A leucine patch in a ring of charge: reading a nanobody interface one mutant at a time

The target is a helix-turn-helix transcriptional regulator from Fulvivirga, a member of a broad family best known for binding DNA. The site considered here poses a mixed chemical problem. Its centre is greasy, with leucines and a phenylalanine on helical surfaces and a histidine among them. Around that centre lie lysines, glutamates and serines, which a purely oily binder would leave unsatisfied. A good partner has to fill the middle and answer the polar rim at the same time.

The binder is a nanobody, and its residues are numbered straight along the chain, not by an antibody scheme. Every structure and every outcome below is computed; nothing here has been measured in a laboratory.

Target sequence: MIKKTTLSEKVLHFRLLNNLSQADLGKKIEELTGETCDRHAISRYENGKRKIPVNYVPVLAHIFGVSINELFYSSKELKQQGSTDSLEVQIAEFKELAADNPSAISKKALEVIERAQIEIQDLKRQAKLYQKDAKKYKEELENIKPFIKKIGKYVEQMGAYTD

Starting nanobody: EVQLVESGGGVVQPGGSLRLSCAASGSTISNALMAWYRQAPGKQRELVALINPGGRTNSADSVKGRFTISRVNAKDTVYLQMNSLRPEDTALYYCYMVIKEEGALDSYWGQGTLVTVSS

Modelled complex:
């Protein structure tokens, strides 16, 4: 039975598919987080010898140009899951996971997630304003929904956030 | 459906060489990450080498300087040239393909080809 691909393996694969060296990826993470991330740190993340910090997950999704769900799941798995009704559950799970890694970087990752949620709500509001011609905004919402689903893997115990 | 078929495995003496081939069907490899993994009896699967679409490679420390991964996109085929073979290289060798599909990654495994290094 073939083992399911880990986040560490996903990061390695996305990095190589984006034609980035380990140093390139580390530099991009440093630019977005302010933390030093050299090629040795990337190597340890990719081989699983060091756990990828939760706050790096939205940063990695941004760098690779994918949703957080696409970072964690194959296209086959995403098609099987299918339902947007799980989005609030995924956000809650992400908040619980993120609570295990309290740091300044976790605070920055939460800020990125909060901005993404605000942007999603703004896109939903815009779509309602232009209901007759809302196909473009519906596409934008569909592109963002998988991102929110992957945020659910980084769950913090702050229930007030989802209100 | 994507299929990966390995060939070129066999029995070889220490210090010898083998060239493994992996032919893909059901998809091109031009935009895929291709890799070789191996699994010795009773051990975990381990990465041997990777090659990205642009030809950039990564190899495990245990095989650097001895094994070379390469690709010929026109043939949808990836190769593993294995030189200076050692008994610890004995394993089932798997071809592995990763392709980006609508943002997410899908992966595929071959059935494996057996390499035995013994005198």
């Amino acid at each position: 039975m073939i083992k399911k691909t880990t986040l560490s393996e996903k990061v390695l694969h996305f990095r190589l598919l984006n034609n980035l060296s380990q140093a390139d990826l580390g530099k991009k993470i440093e630019e977005l987080t302010g933390e030093t991330c050299d090629r040795h740190a990337i190597s340890r993340y990719e081989n699983g010898k060091r756990k990828i910090p939760v706050n790096y997950v939205p940063v990695l999704a941004h760098i690779f140009g994918v949703s957080i769900n696409e970072l964690f799941y194959s296209s086959k798995e995403l098609k099987q899951q299918g339902s947007t009704d799980s989005l609030e559950v995924q956000i809650a799970e992400f908040k619980e996971l993120a609570a295990d890694n309290p740091s300044a970087i976790s605070k920055k990752a939460l800020e990125v997630i909060e901005r993404a949620q605000i942007e999603i709500q703004d896109l939903k509001r815009q779509a309602k304003l232009y209901q007759k011609d809302a196909k473009k905004y519906k596409e934008e919402l569909e592109n963002i929904k998988p991102f929110i689903k992957k945020i659910g893997k980084y769950v913090e115990q702050m229930g007030a956030y989802t209100d | 459906e994507v299929q990966l078929v390995e060939s070129g495995g066999g029995v070889v003496q220490p210090g010898g060489s083998l060239r493994l081939s992996c032919a893909a069907s059901g998809s091109t490899i031009s935009n895929a990450l291709m890799a070789w993994y191996r699994q010795a009896p009773g051990k975990q699967r381990e990465l041997v080498a990777l090659i990205n679409p642009g030809g950039r490679t990564n190899s495990a420390d245990s095989v650097k300087g001895r094994f070379t991964i390469s690709r010929v996109n026109a043939k949808d085929t990836v190769y593993l040239q294995m030189n200076s073979l050692r008994p610890e290289d004995t394993a089932l060798y798997y071809c592995y393909m990763v392709i980006k599909e609508e943002g997410a990654l899908d992966s595929y495994w071959g059935q494996g080809t057996l390499v035995t290094v013994s005198s």

In the starting model, Leu33 in CDR1 and Leu50 in CDR2 cover the target's leucines, with Pro53 beside them. CDR3 supplies Tyr96, Val98 and Leu105 around the target's His13, and Ala104, Asp106 and Tyr108 near Glu70, Ser75 and Lys76. This is the first reference. Each mutant is compared with the reference of the moment and replaces it only if predicted to be better.

What does L105I together with D106E do to the predicted strength of the complex? In CDR3, Leu105 sits against the target's His13, Phe14 and Leu17, while Asp106 hydrogen-bonds to the target's Ser75, including that residue's backbone.

Prediction: weakens it, by a large margin. The model gives no trustworthy placement for the new side chains. Both substitutions keep the chemical character and change only shape or length, so the fit here may be exacting. The reference stays.

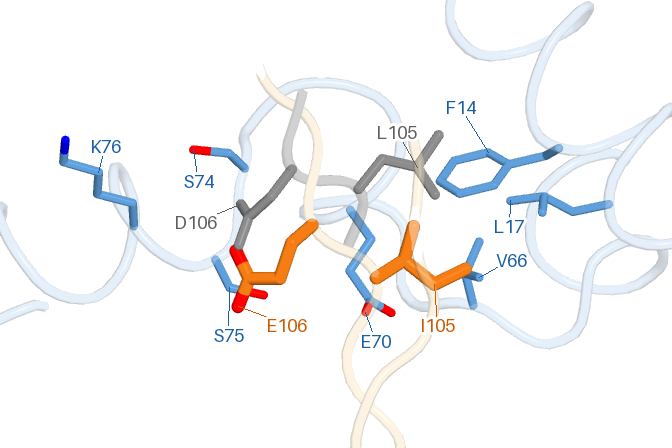
Close-up of L105I and D106E, with the old side chains in gray, the new ones in orange and target residues in blue, including Phe14, Leu17, Glu70 and Ser75. Each close-up shows one of several predicted models, with close polar atoms joined by dashes; the text goes by what most predictions agree on, which may be fewer bonds.

Could you say whether N52T, R56N and A104Y make a favourable change for binding the target? Asn52 in CDR2 lies on Leu16, hydrogen-bonds to that residue's backbone and also to Asn19. Arg56, also in CDR2, rests on Ser21 but sits near Arg15, a like charge. Ala104 in CDR3 nestles against Glu70, Ser74 and Ser75.

Prediction: no, strongly unfavourable. The new contacts can't be read with confidence. Tyrosine is far larger than alanine, and crowding at 104 is a plausible cause, though three substitutions share the result. The reference is unchanged.

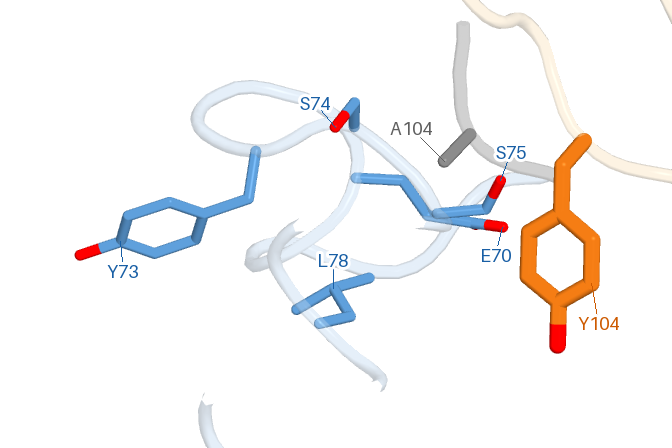
Close-up of A104Y near the target's Glu70, Tyr73, Ser74, Ser75 and Leu78.

Would the L50H, N52I mutant be expected to bind the target weaker than the reference, or stronger? Leu50 covers the target's Leu12 and Leu16, and Asn52 makes the hydrogen bonds just described.

Prediction: weaker, most likely. The modelled interface is too uncertain to list replacements for those contacts. The pair puts a polar ring where there was grease and grease where there was a hydrogen-bonding side chain, which may be a poor trade on both counts. The reference holds.

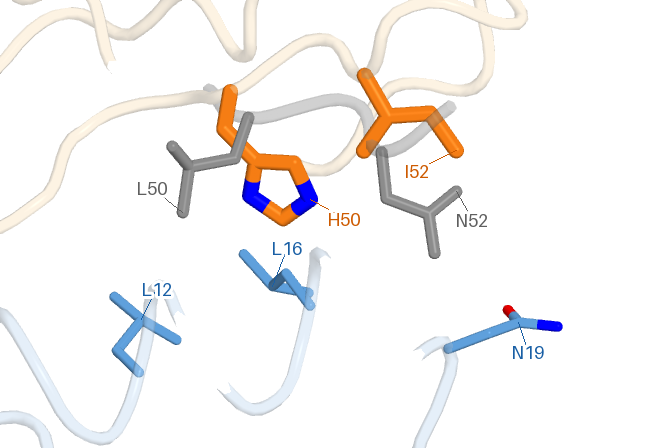
Close-up of L50H and N52I, with the target's Leu12, Leu16 and Asn19.

Classify the E102K, A104N mutant as affinity-enhancing, affinity-reducing or neutral toward the target, as predicted. Glu102 in CDR3 only grazes the target's Glu70; Ala104 is the small residue tucked against Glu70 and the two serines.

Prediction: strongly affinity-reducing. No reliable pose shows where Lys102 or Asn104 goes. Asparagine is bigger than alanine as well as polar, so lack of room at 104 could again contribute, but the pair can't be separated. The reference remains.

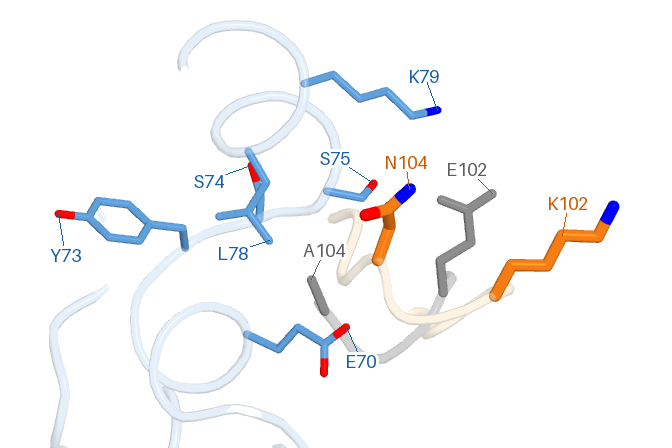
Close-up of E102K and A104N laid onto the earlier design's pose, with the target's Glu70, Ser74, Ser75 and Lys79 among the residues drawn.

What does E102S with D106T do to the predicted strength of the complex? Glu102 makes only slight contact with Glu70, whereas Asp106 holds Ser75 through hydrogen bonds.

Prediction: weakens it greatly. The new contacts are unresolved. Threonine can hydrogen-bond but lacks aspartate's negative charge, which may matter beside Lys76. The E102S substitution could also play a part. The reference carries on.

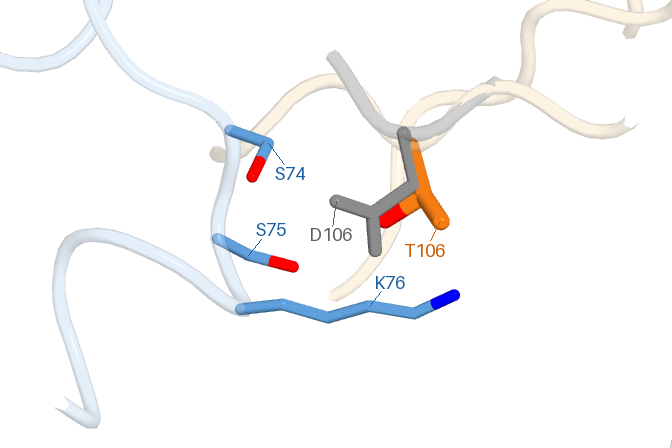
Close-up of D106T laid onto the earlier design's pose, with the target's Ser74, Ser75 and Lys76.

Is R56N plus A104F a favourable change for binding the target? Arg56 touches Ser21 and lies close to Arg15; Ala104 meets Glu70, Ser74 and Ser75.

Prediction: no, unfavourable by a wide margin. The model can't settle the new side chains. Phenylalanine brings a bulky, oily ring to a spot lined by an acid and two serines, a likely mismatch in size and polarity. Removing the arginine may matter too. The reference stays put.

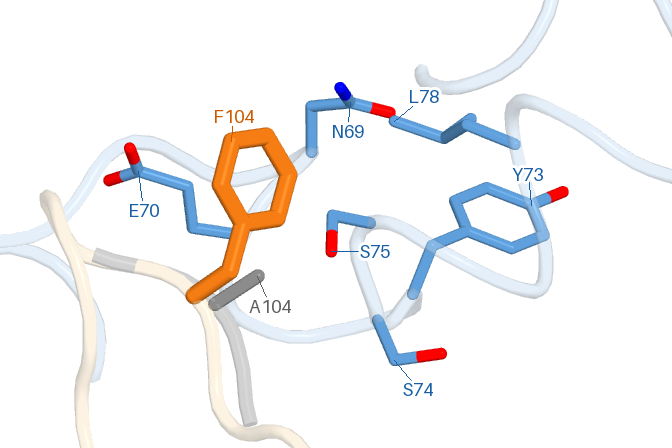
Close-up of A104F near the target's Asn69, Glu70, Tyr73, Ser74, Ser75 and Leu78.

Is the mutant with V98A, A104F and S107W predicted to be a weaker binder than the reference, or a stronger one? Val98 lies against the target's His13, Ala104 has its usual neighbours, and Ser107 has no steady contact with the target. All three are in CDR3.

Prediction: much weaker, most likely. No dependable contacts emerge for the new residues. Two large aromatic rings enter one loop while a contact residue shrinks, so the loop may no longer fit, but which substitution does the damage is unknown. The reference is kept.

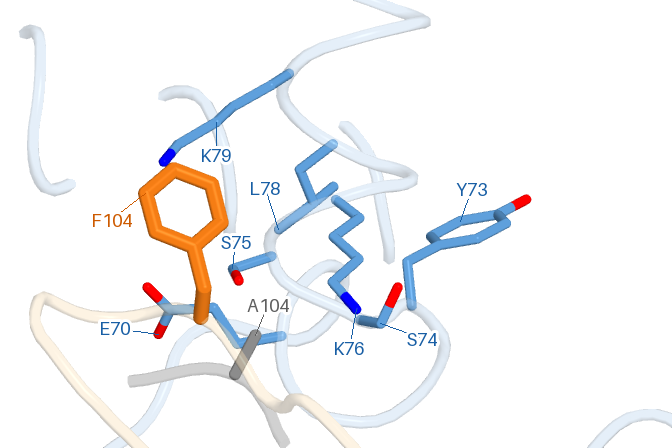
Close-up of A104F laid onto the earlier design's pose, with the target's Glu70, Ser74, Ser75 and Lys76 among the residues drawn.

How would you classify R56K with A104T, going by the prediction: affinity-enhancing, affinity-reducing or neutral? Arg56 is the residue near Arg15 and Ser21, and Ala104 is the one against Glu70, Ser74 and Ser75.

Prediction: affinity-reducing, and heavily so. The new pose is not dependable. Lysine keeps the positive charge at 56, so a lost charge can't be the explanation. Threonine is only modestly larger than alanine, which hints that 104 may tolerate little extra bulk. The reference is retained.

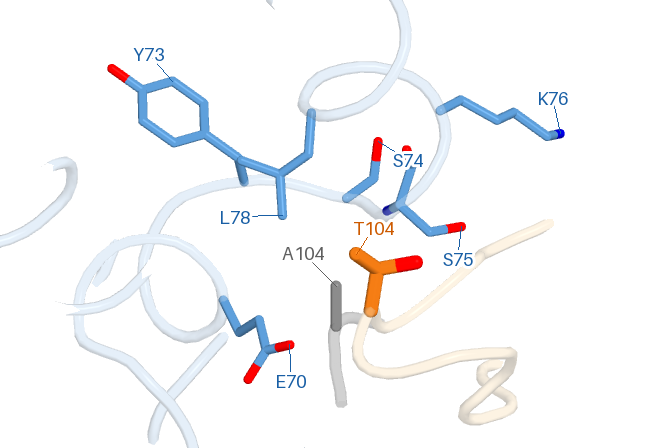
Close-up of A104T laid onto the earlier design's pose, with the target's Glu70, Tyr73, Ser74, Ser75, Lys76 and Leu78.

What do L33Q and G103V do to the predicted strength of the complex? Leu33 in CDR1 covers the target's His13, Leu16 and Leu17. Gly103 in CDR3 has only glancing contact with Phe14, Val66 and Glu70.

Prediction: weaken it. The replacement contacts can't be read confidently. Glutamine is polar and would sit poorly among leucines, a reasonable suspicion that the accompanying G103V keeps from being proof. The reference doesn't move.

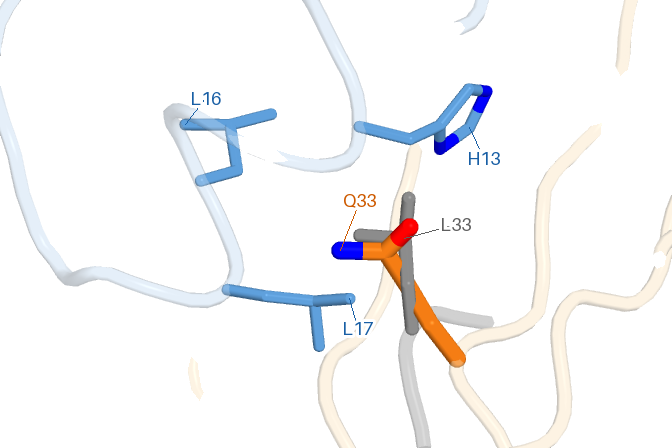
Close-up of L33Q, with the target's His13, Leu16 and Leu17.

Could you say whether R56N with V98L is a favourable change? Arg56 contacts Ser21 near Arg15, and Val98 sits on the target's His13.

Prediction: no, very unfavourable. The modelled interface is not firm enough to interpret. Leucine is bigger than valine, so it may crowd the histidine; the smaller alanine also appeared in a much weaker mutant, so 98 may be sensitive to size in both directions. Neither substitution was tested alone. The reference survives.

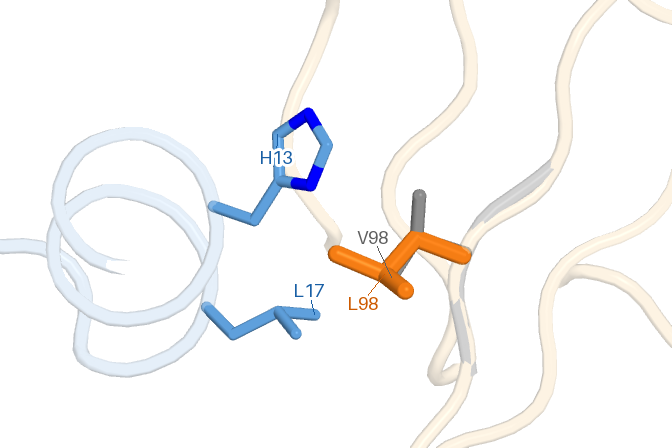
Close-up of V98L laid onto the earlier design's pose, with the target's His13 and Leu17.

Would the A104P, D106T mutant be predicted weaker than the reference, or stronger? Ala104 lies along Glu70 and the serines, and Asp106 hydrogen-bonds to Ser75.

Prediction: far weaker, most likely. There is no reliable view of the new contacts. Proline is bulkier and more rigid than alanine, and threonine gives up the acid's charge, so either could hurt. The reference persists.

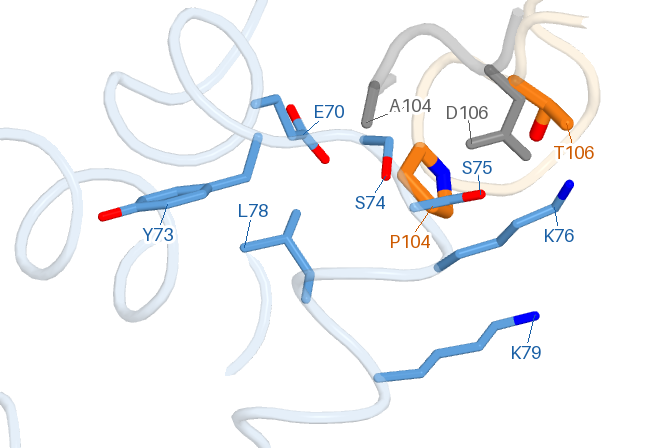
Close-up of A104P and D106T laid onto the earlier design's pose, with the target's Glu70, Ser74, Ser75 and Lys76 among the residues drawn.

Classify N52Q with G103N as enhancing, reducing or neutral. Asn52 hydrogen-bonds to Asn19 and the backbone of Leu16, besides lying on Leu16; Gly103 only skims Phe14, Val66 and Glu70.

Prediction: neutral. Here the contacts are readable. Gln52 still covers Leu16 but loses both hydrogen bonds, while Asn103 rests against Val66 and Glu70. Elsewhere, Tyr37 gains contacts with Glu9 and His13, and Pro53 and Leu105 let go of Leu17. These gains and losses may roughly cancel. With no improvement, the reference is not replaced.

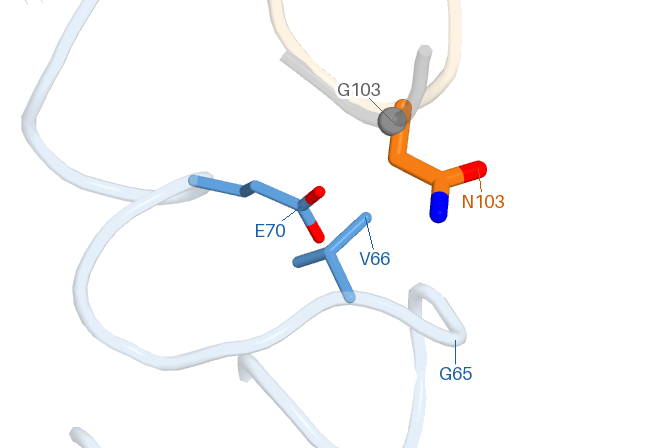
Close-up of G103N, with the target's Gly65, Val66 and Glu70.

What does the trio N52S, E101L and L105I do to the predicted strength of the complex? Asn52 has its hydrogen bonds near Leu16 and Asn19, Glu101 in CDR3 lightly meets Ser75, and Leu105 fills the space by His13, Phe14 and Leu17.

Prediction: weakens it sharply. The new side chains have no settled positions. L105I has now appeared in two much weaker mutants, consistent with a shape-sensitive spot, but its partners could be responsible each time. The reference is untouched.

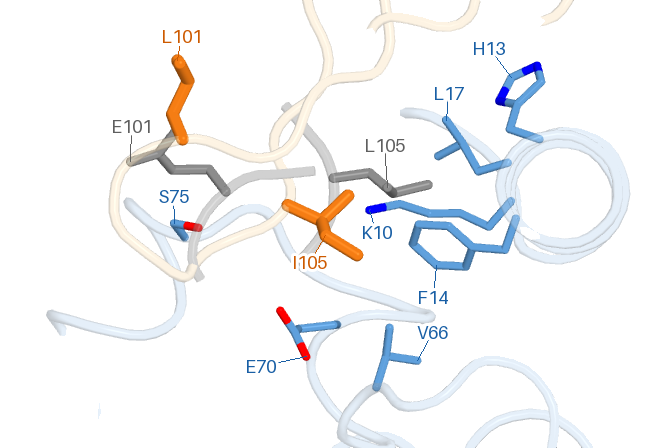
Close-up of E101L and L105I, with the target's His13, Phe14, Leu17 and Ser75 among the residues drawn.

Are L33F, N52R and R56Y, taken together, favourable for binding the target? Leu33 covers His13, Leu16 and Leu17; Asn52 hydrogen-bonds beside it; Arg56 touches Ser21 near Arg15.

Prediction: no, markedly unfavourable. The contacts can't be resolved. All three positions change size or shape at once, and Arg52 adds positive charge in the neighbourhood of Arg15, a possible source of repulsion. The reference stands.

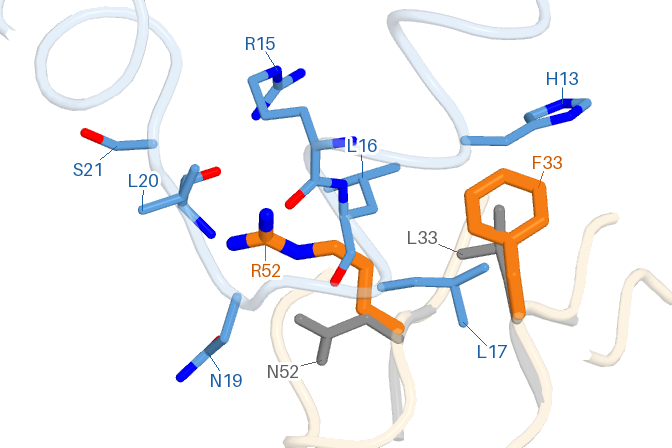
Close-up of L33F and N52R laid onto the earlier design's pose, with the target's His13, Arg15, Leu16, Leu17 and Asn19 among the residues drawn.

Would K100Q with S107D be expected to bind weaker than the reference, or stronger? Lys100 in CDR3 makes faint contact with the target's Phe64 and Val66, and Ser107 has no steady contact.

Prediction: stronger, most likely. Asp107 gains a hydrogen bond to Thr5, and the unchanged Asp106 adds one to the backbone of Lys76. Gln100 still touches the target only lightly, now near Phe14, Leu17 and Val66. An acid at 107 probably suits this lysine-rich edge. This mutant becomes the new reference.

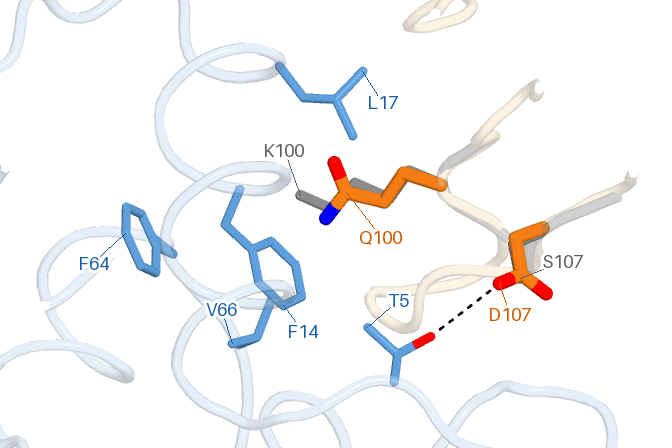
Close-up of K100Q and S107D, with the target's Thr5, Phe14, Leu17, Phe64 and Val66.

How should L50F, E102R and G103K be classified on top of that new reference? Leu50 lies on Leu12 and Leu16, Glu102 grazes Glu70, and Gly103 has only slight contact around Phe14, Val66 and Glu70.

Prediction: affinity-enhancing. Phe50 keeps its hold on Leu16, and Lys103 now lies against Glu70, an opposite charge that likely helps. Arg102 ends up near Lys79, a like charge, so it is not an obvious contributor. The three share the credit, and this mutant becomes the reference.

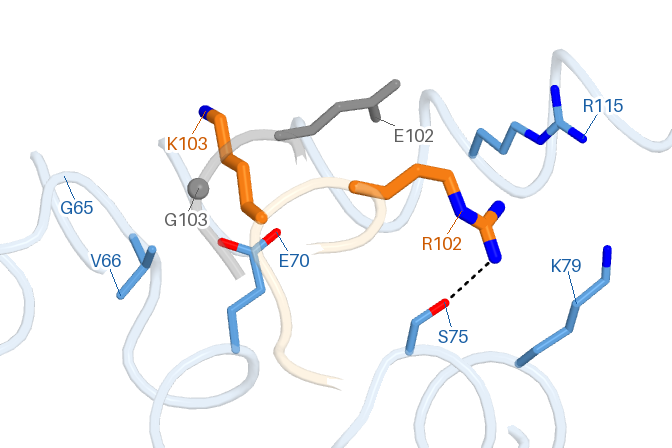
Close-up of E102R and G103K, with the target's Val66, Glu70, Ser75, Lys79 and Arg115 among the residues drawn.

What do R56V and E101T do to the predicted strength of the complex? Arg56 now only brushes Asn19, Leu20 and Ser21, and Glu101 rests on Ser75.

Prediction: weaken it substantially. Val56 has no steady contact, while Thr101 hydrogen-bonds to Ser75 through its own backbone. Those changes look too small to account for so large a drop, and the contacts offer no clear reason. The reference is not displaced.

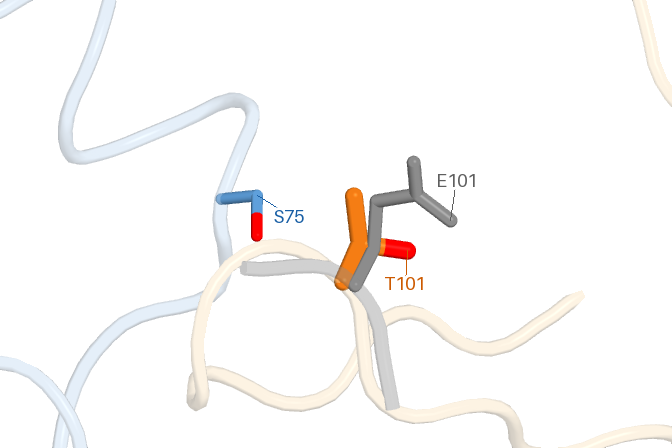
Close-up of E101T, with the target's Ser75.

Could you say whether N58D with Y96A is a favourable change? Asn58 in CDR2 has no steady contact with the target, while Tyr96 in CDR3 lies against His13.

Prediction: yes, favourable. Asp58 still makes no steady contact, and Ala96 gives up the one to His13. In exchange, three framework residues engage: Tyr37 hydrogen-bonds to His13, Arg45 forms a salt bridge with Glu9, and Leu47 covers Leu12. Removing the bulky tyrosine may make room for this. The mutant is adopted as the reference.

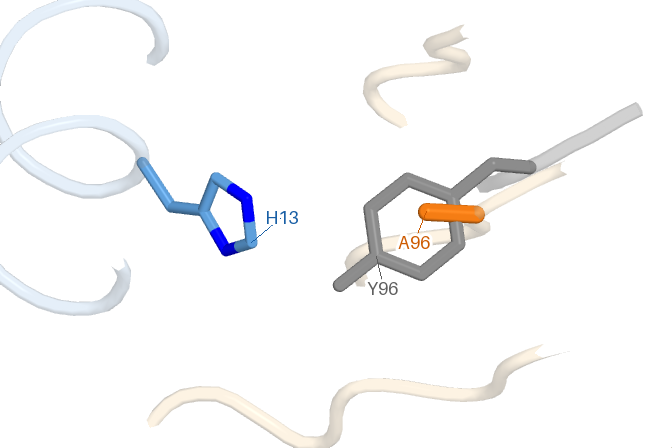
Close-up of Y96A, with the target's His13.

That last mutant is the best design overall, predicted to be far better than the start. It carries L50F, N58D, Y96A, K100Q, E102R, G103K and S107D.

Final nanobody: EVQLVESGGGVVQPGGSLRLSCAASGSTISNALMAWYRQAPGKQRELVAFINPGGRTDSADSVKGRFTISRVNAKDTVYLQMNSLRPEDTALYYCAMVIQERKALDDYWGQGTLVTVSS

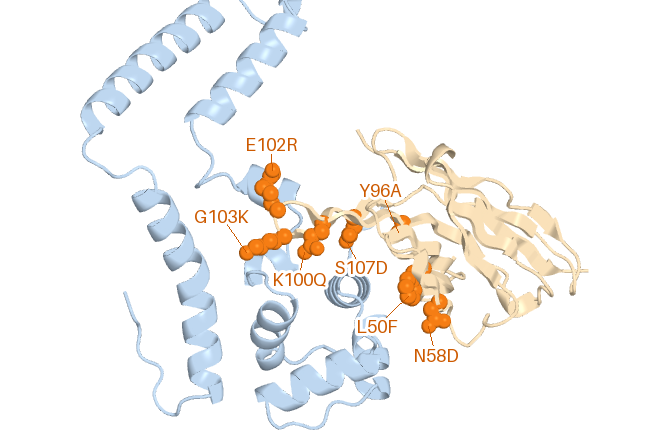
The whole final complex, with the target in pale blue, the binder in pale orange and the side chains that differ from the start shown as orange spheres.

So what does this target want from a binder? The predictions favor an oily core facing His13, Leu12, Leu16 and Leu17. Leu33, Pro53, Val98 and Leu105 supply it, joined by Leu47 and an aromatic Phe50. Mutants with a polar or larger residue at 33, a histidine at 50, a smaller or larger residue at 98, or isoleucine at 105 were all predicted to do worse, though always with companion changes.

Around that core, the predictions favor charges that answer the target's own. Asp106 should stay, since both a longer acid and a neutral threonine appeared in mutants predicted to be much weaker. Asp107 looks worth having for Thr5 and Lys10, with which it forms a salt bridge in the final model. Lys103 suits Glu70, and Arg45 suits Glu9.

Position 104 seems to want to stay small: every larger residue tried there came with a large predicted loss, never in isolation. Glu101 and Arg56 are also probably best left alone, even though their contacts don't explain why. Asn52 is useful but perhaps not essential, since glutamine there, paired with G103N, was predicted to be about as good. Finally, a contact is not worth keeping at any price: giving up Tyr96, alongside N58D, went with a better predicted complex.